# Designing a minibinder for a PadR-family regulator

A tyrosine on one of the target's helices meets four side chains from a single helix of the starting binder. The site also includes a second tyrosine and loops bearing prolines and arginines. The target is a transcription regulator PadR N-terminal domain-containing protein from Nocardiaceae, and the binder is an 89-residue helical miniprotein.

Target sequence: MGSLSGSAMLDCGLLLLLAERPDHGYSLRDRLEKFGLHIHDEPGVLYRRLHVLERRGLIEHCLHRSSRGPTRKVYSATAVGMAELDNQASSLRDTFGIIRQWLIAHSDLIADDVDR

Starting binder: MTLSEILESAREILEKARNGDLDPDDDFKDYIDPALSFLFHDTGIDPDDPDDPLTYLFHAIDNFYSDLAYGDLNEEYIEELEEAIEELE

Co-folded model of the target and the binder:
């Protein structure tokens, strides 16, 4: 149940997107939005979740310094992060199964009331 | 929103940083997010272009906030933000 919190879903989304390709902080917000994980009016949450994932060793960042251009902070999934994706998929699959059973039970409850 | 408004907002953010007056949540919502959105979506920057002053401003703001959201003021990023503003004036 805790794995379905807004933070847990954001963490899973961020790791998946960075595993697909490395990216900058704000670009990830845009990609999360298109994936369907909206962070409207929650200032800073994206960057705070990135810090949490980094402390867990699932992602890292590189600073791309150039004498001719800007410092660029790019996040990427680590080897540990890549291995964690399978664990996350299994956990999400289990959670989805529980949600489906709840909805079936609720539907059955309503059907029993109608038959009475 | 315009580039002039974004530069004015960036200067205001720098002043707040030096005075210890930054609010990572309110200043993000009011200034930083609109600036990043404009630069990323409306100007059509290439985030990998090392010579574009708008790309420099984008990364300077993004880097600055990435530490601010965690509660840290990074002097190197403050300096890069100042340089980015000067390049566009």
């Amino acid at each position: 149940m805790g794995s379905l919190s807004g933070s847990a879903m954001l963490d899973c989304g961020l790791l998946l997107l960075l595993a697909e390709r490395p990216d900058h902080g704000y670009s990830l917000r845009d990609r999360l939005e298109k994936f369907g994980l909206h962070i409207h009016d929650e200032p800073g949450v994206l960057y705070r979740r990135l810090h949490v994932l980094e402390r867990r060793g699932l992602i890292e960042h590189c600073l791309h310094r150039s004498s001719r251009g800007p410092t660029r902070k790019v996040y990427s999934a680590t080897a540990v992060g890549m291995a964690e994706l399978d664990n996350q998929a299994s956990s999400l699959r289990d959670t989805f199964g529980i949600i489906r059973q709840w909805l079936i039970a609720h539907s059955d409850l309503i059907a029993d009331d109608v038959d009475r | 929103m315009t580039l002039s408004e974004i530069l004015e907002s960036a200067r205001e953010i720098l002043e707040k940083a030096r005075n210890g007056d930054l609010d990572p949540d309110d200043d993000f919502k009011d200034y930083i997010d609109p600036a990043l959105s404009f630069l990323f979506h409306d100007t059509g920057i290439d985030p990998d272009d090392p010579d574009d002053p708008l790309t420099y401003l984008f990364h300077a703001i993004d880097n600055f906030y990435s530490d601010l959201a965690y509660g840290d003021l990074n002097e190197e990023y403050i300096e890069e933000l100042e340089e980015a503003i000067e390049e566009l004036e």

All structures and outcomes here are computed rather than measured, so real binding may differ. Each trial modifies the best design so far and is compared with it.

## Trial 1: D51L

What happens when a binder loop trades Asp51 for leucine? The design scores about the same. A salt bridge to target Arg68 becomes a packing contact, suggesting that the charge is dispensable.

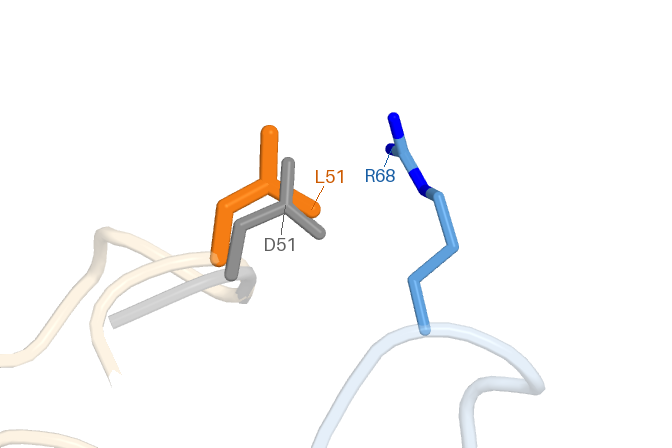
D51L beside target Arg68, with the old side chain gray, the new one orange and target residues blue. Each close-up shows one of several predicted models, with close polar atoms joined by dashes; the description keeps to bonds found in a majority of the models.

## Trial 2: F40N + H59K

How does the binder fare with asparagine for Phe40 in helix 2 and lysine for His59 in helix 3? It is far less likely to bind, by the model. Phe40 lay against target Tyr26, Ser27 and Asp30, and His59 against target His24 and Arg72. The variant cannot be placed reliably, so its contacts are unknown.

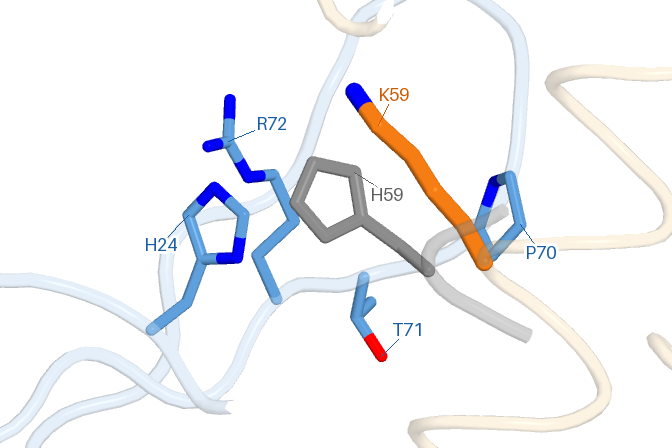
H59K with target His24, Pro70, Thr71 and Arg72.

## Trial 3: D33E + N63L

What if Asp33 in helix 2 lengthens to glutamate and Asn63 in helix 3 becomes leucine? The prediction hardly moves. Glu33 keeps the salt bridge to target Arg29 and adds a hydrogen bond to target Tyr26. Leu63 exchanges a hydrogen bond to the target's Thr71 backbone for packing against Thr71 and Lys73.

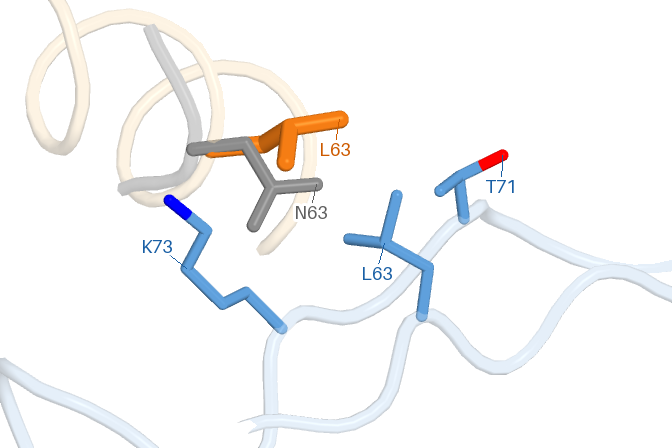
N63L with target Leu63, Thr71 and Lys73.

## Trial 4: D51T + Y56I

Do threonine at loop position 51 and isoleucine at 56 in helix 3 make a difference? The calculation finds little. Thr51 gives up the salt bridge to target Arg68, while Ile56 retains contact with target Pro70 and also reaches Gly69.

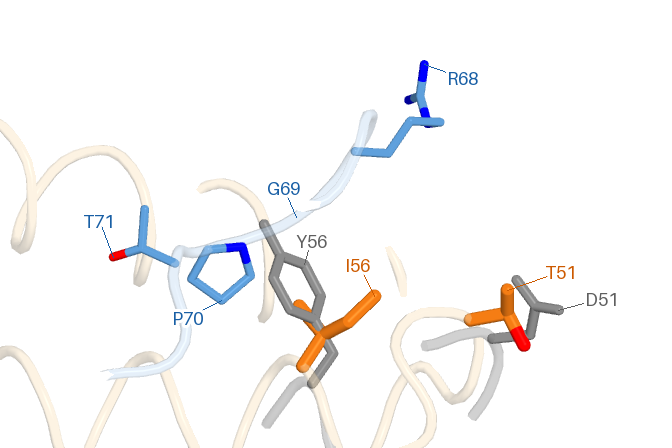
D51T and Y56I along the target loop from Arg68 to Thr71.

## Trial 5: Y65W

How does tryptophan compare with Tyr65 in helix 3? The modelled interface deteriorates. The larger ring still meets target Tyr47 but loses the packing and backbone hydrogen bond at target Gly44. Binder Asp62 also loses its bond to target Tyr26, so the bulk may disturb its neighbours.

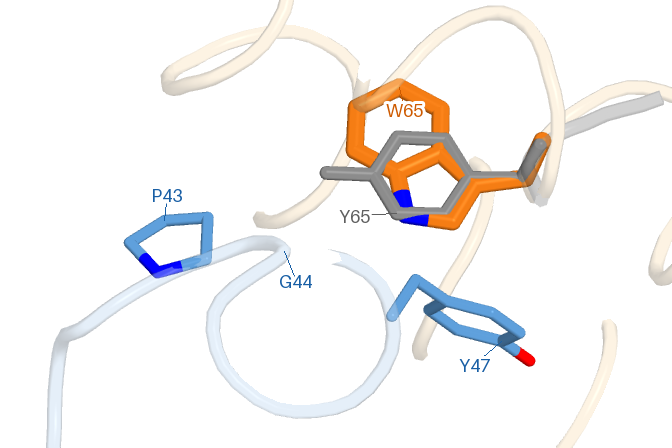
Y65W with target Pro43, Gly44 and Tyr47.

## Trial 6: D33H + Y70I

What comes of histidine for Asp33 together with isoleucine for Tyr70 in helix 3? The pair is predicted to boost binding and is carried forward. His33 replaces the salt bridge to target Arg29 with packing against Arg29 and Tyr26, plus a hydrogen bond to the latter. Ile70 keeps contact with target His51 and adds Arg48. Broader packing at either position could explain the gain.

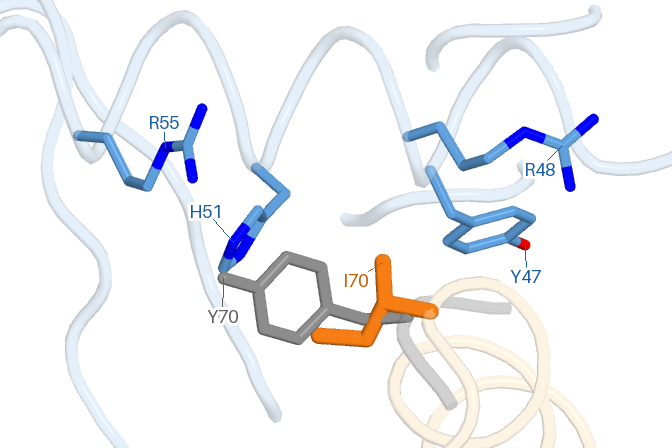
Y70I with target Tyr47, Arg48, His51 and Arg55.

## Trial 7: F28H + D62H

Can histidines stand in for Phe28 in helix 2 and Asp62 in helix 3? The calculation disfavors them. His28 still touches target Pro43, and His62 retains hydrogen bonds to target Gly25, Tyr26 and Tyr47. However, binder His33 loses its hold on target Tyr26 and Arg29, which may account for the decline.

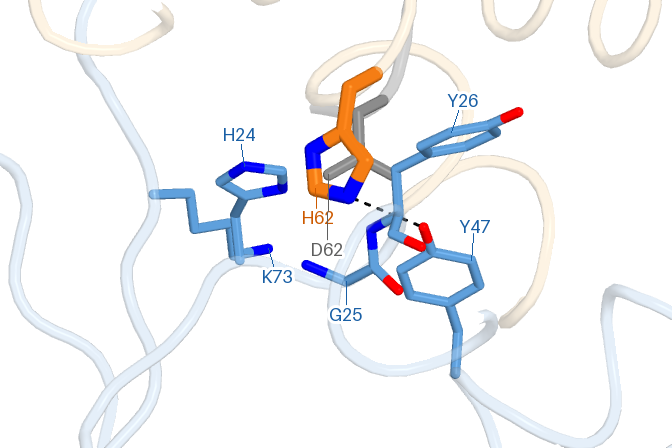
D62H with target Gly25, Tyr26 and Tyr47.

## Trial 8: F28Q + S66R

What about glutamine for Phe28 and arginine for Ser66 in helix 3? This scores below the best design so far. Gln28 adds a hydrogen bond to the target's Gly44 backbone, but Arg66 puts a positive charge beside target Lys73, formerly the serine's hydrogen-bond partner. Repulsion may contribute, as may the loss of binder Asp62's bonds to the target backbone.

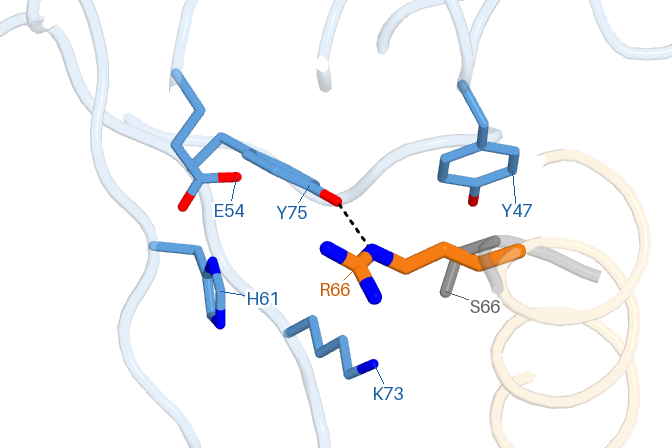
S66R with target Tyr47, Lys73 and Tyr75.

## Trial 9: Y77W

How does tryptophan compare with Tyr77 in helix 4? The modelled interface improves, and the substitution is kept. The tyrosine only grazed target Leu63 and Lys73, whereas Trp77 rests against target Leu63 and Thr71. Its larger ring probably spans a gap.

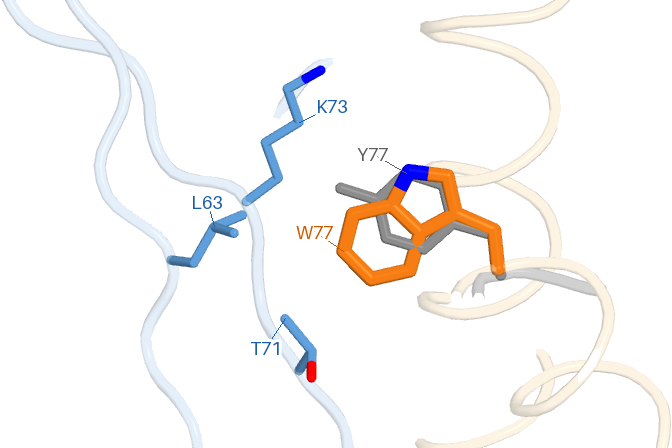
Y77W with target Leu63, Thr71 and Lys73.

## Trial 10: D62S

What happens when binder Asp62 shrinks to serine? The change is predicted to diminish binding. Aspartate hydrogen-bonds to target Tyr47 and the backbone of Gly25 and Tyr26, while serine merely brushes the two tyrosines. It seems too short to replace a carboxylate that accepts several bonds at once.

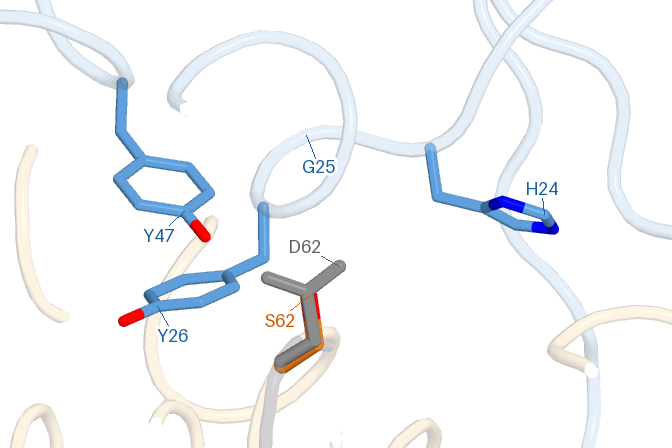
D62S with target His24, Gly25, Tyr26 and Tyr47.

## Trial 11: D27M + P47I

What follows from methionine for Asp27 in helix 2 and isoleucine for Pro47 in a binder loop? The design is more likely to bind, by the model, and both substitutions stay. Ile47 settles against target His24, which proline scarcely reached. Position 27 has no consistent target contact before or after, although an indirect contribution cannot be excluded.

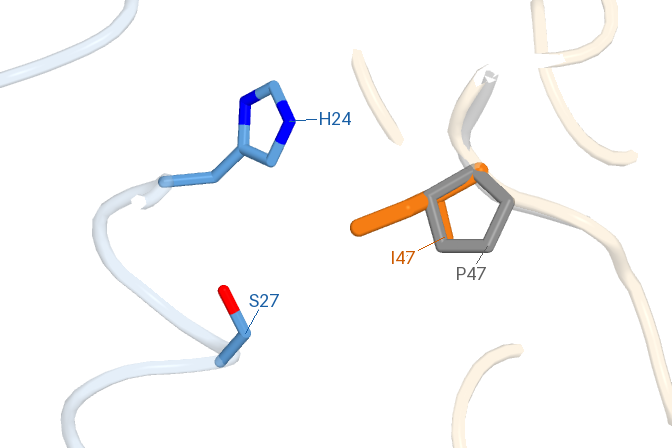
P47I with target His24 and Ser27.

## Trial 12: D25Q + I70Q

How do glutamines serve in place of Asp25 in helix 2 and Ile70 in helix 3? The modelled interface deteriorates sharply. Gln25 loses the salt bridge to target Arg48 and the packing against Pro43. Gln70 hydrogen-bonds to target His51 but also lets go of Arg48. Releasing that arginine at both positions may be costly.

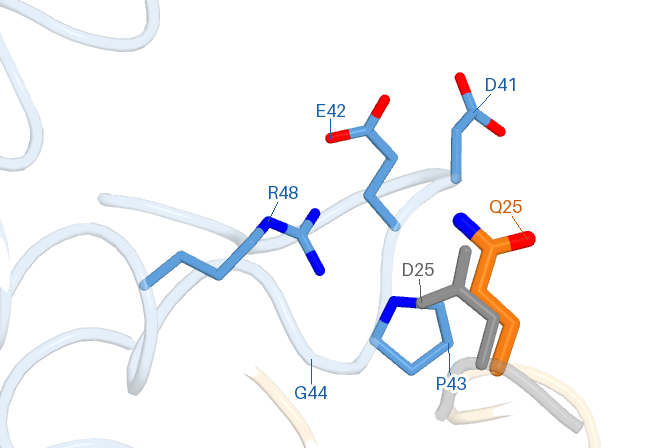
D25Q with target Glu42, Pro43 and Arg48.

## Trial 13: D48S + D62W

What if binder loop residue Asp48 becomes serine and Asp62 becomes tryptophan? The calculation strongly disfavors the pair. Ser48 forfeits a salt bridge to target Arg72. Trp62 touches target His24, Gly25, Tyr26 and Tyr47 but makes none of aspartate's hydrogen bonds, suggesting that bulk is a poor substitute here.

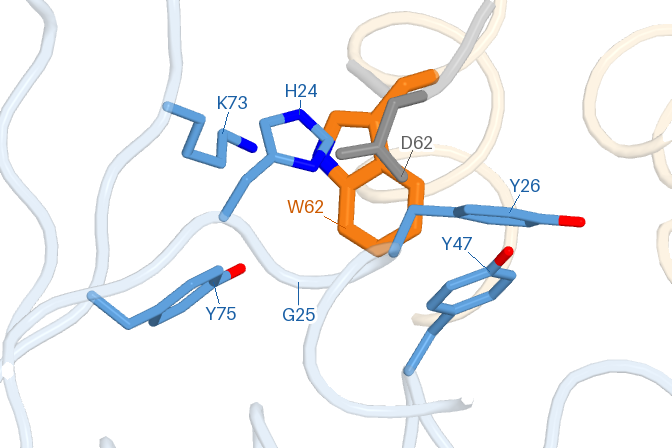
D62W with target His24, Gly25, Tyr26 and Tyr47.

## Trial 14: F28Y + S37V

How does helix 2 respond to tyrosine for Phe28 and valine for Ser37? The variant scores below the best design so far. Tyr28 keeps target Pro43 but loses Arg29, and Val37, like serine, only skims target Tyr26. Binder Asp25 loses its salt bridge and binder His33 its contact with target Tyr26, so the helix may sit differently.

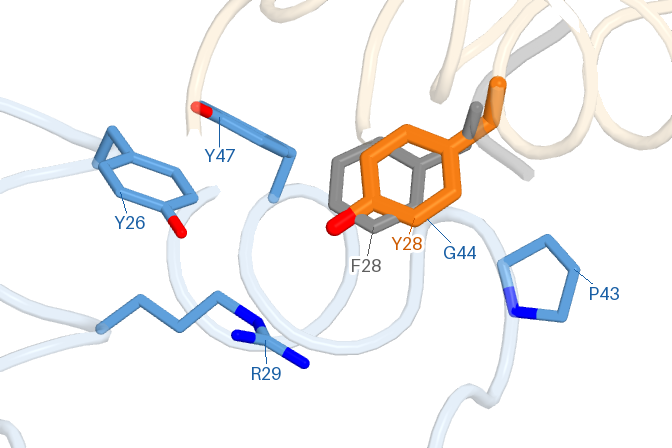
F28Y with target Tyr26, Arg29 and Pro43.

## Trial 15: Y56I + N63E

What does isoleucine for Tyr56 do alongside glutamate for Asn63? Together they are predicted to diminish binding greatly. Ile56 shifts from target Pro70 toward Arg68. Glu63 trades the bond to the target's Thr71 backbone for bonds to Lys73, and salt bridges to target Arg65 and Arg72 disappear. Y56I was tolerated in an earlier pair, which points tentatively to Glu63 or the combination.

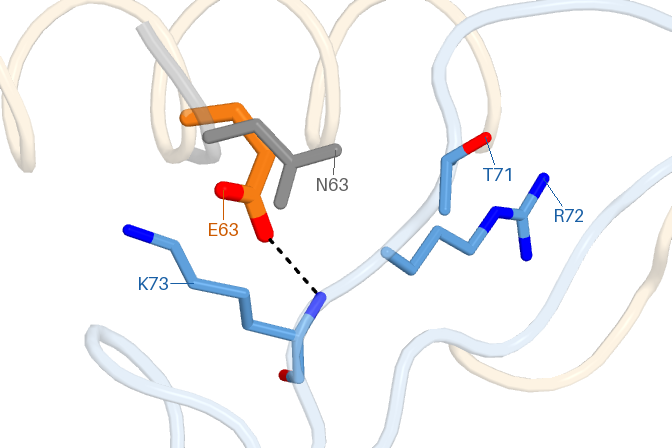
N63E with target Thr71, Arg72 and Lys73.

## Trial 16: F28H + L36A

Can helix 2 take histidine for Phe28 and alanine for Leu36? The result is much less likely to bind, by the model. His28 loses target Arg29, Ala36 offers target Tyr26 a smaller surface, and binder Asp25 loses its salt bridge. Thinner hydrophobic packing is a plausible cause.

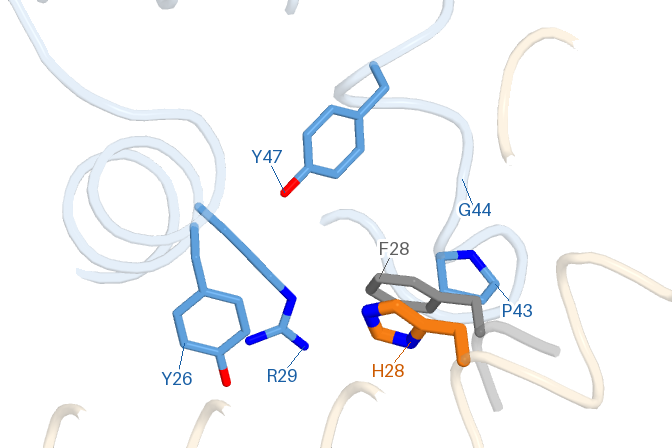
F28H with target Tyr26, Arg29 and Pro43.

## Trial 17: L36I + I47V

What of isoleucine for binder Leu36 and valine for binder Ile47? The calculation disfavors this version. Ile36 still meets target Tyr26, but the shorter Val47 hardly reaches target His24, and binder Asp25 again loses its salt bridge. Small differences in shape appear to count.

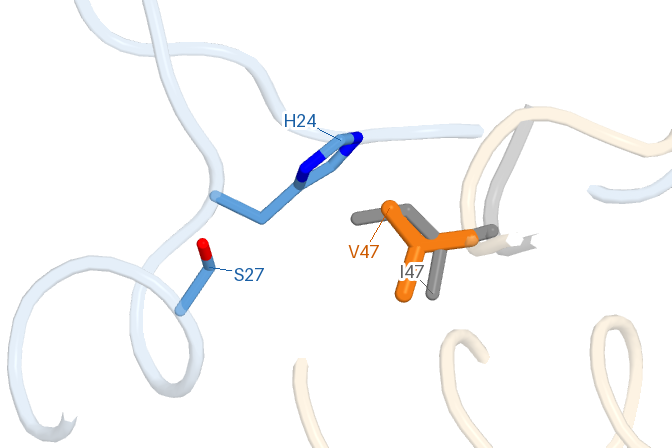
I47V with target His24 and Ser27.

## Trial 18: I6A + F28W

What happens with alanine for Ile6 in helix 1 and tryptophan for Phe28? The design scores roughly level with the best so far. Position 6 stays out of the interface, while Trp28 keeps target Arg29 and Pro43 and adds Tyr26. Binder Asp25's salt bridge vanishes here too, so its loss need not bring a decline.

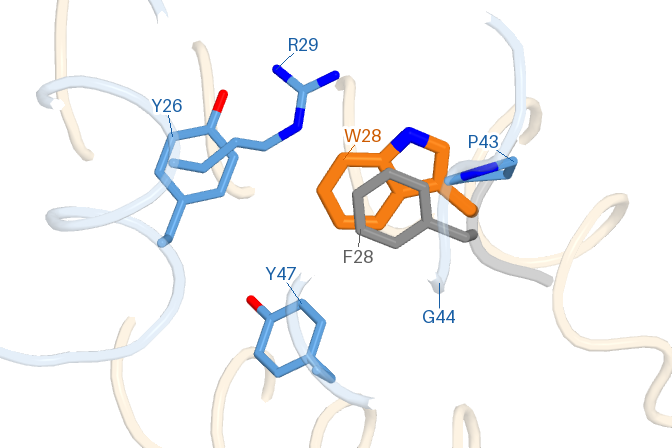
F28W with target Tyr26, Arg29 and Pro43.

## Trial 19: N63G + S66D

How does helix 3 fare with glycine for Asn63 and aspartate for Ser66? The modelled interface deteriorates. Asp66 gains a salt bridge to target Lys73 and hydrogen bonds to His51 and Tyr75. Gly63, however, loses target Thr71, and binder Asp62 loses its bond to target Gly25. These losses, or glycine's tendency to loosen helices, may outweigh the gains.

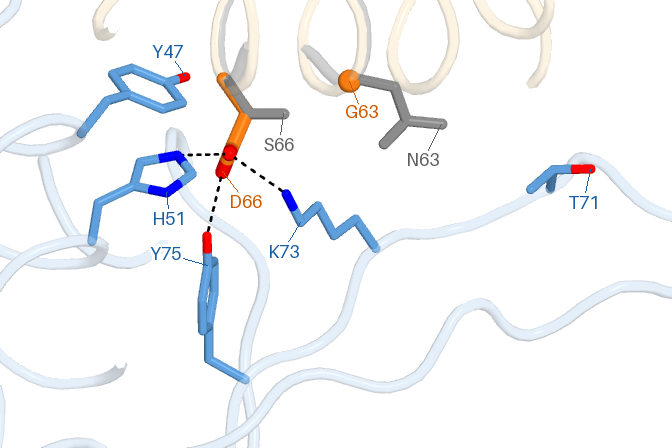
N63G and S66D with target His51, Thr71, Lys73 and Tyr75.

## The final design

The best design overall carries D27M + D33H + P47I + Y70I + Y77W and scores far above the start, with a confidently predicted interface.

Final binder: MTLSEILESAREILEKARNGDLDPDDMFKDYIHPALSFLFHDTGIDIDDPDDPLTYLFHAIDNFYSDLAIGDLNEEWIEELEEAIEELE

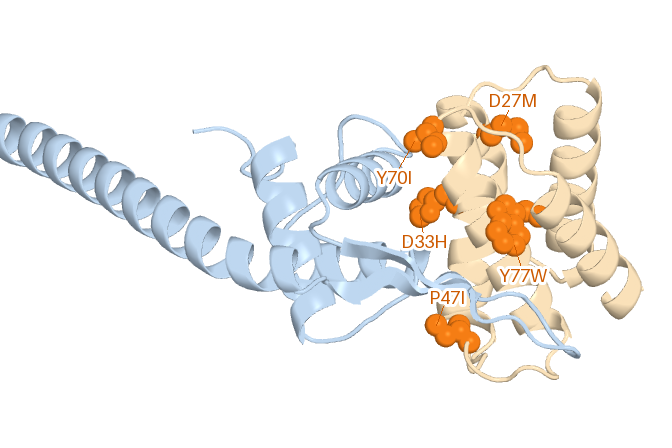
The final complex, with the target pale blue, the binder pale orange and side chains that differ from the start as orange spheres.

## What this target wants

In binder helix 3, the predictions favor aspartate at 62, bonded to target Tyr47 and the Gly25 and Tyr26 backbone. Every variant replacing it scores lower. Nearby, they prefer tyrosine to tryptophan at 65 and retain a small serine at 66.

In helix 2, they favor a large, mostly nonpolar ring at 28 against target Arg29 and Pro43, with binder Leu36 and Phe40 covering target Tyr26. Binder His33 and Ile70 are favored together. This evidence comes from paired substitutions, so individual contributions remain uncertain.

At the edges, the predictions reward hydrophobic side chains long enough to reach the target: Trp77 against target Leu63 and Thr71, and probably Ile47 against target His24. They argue against a positive charge beside target Lys73, abandoning target Arg48 at both binder positions 25 and 70, and adding contacts at the expense of binder Asp62's hydrogen bonds.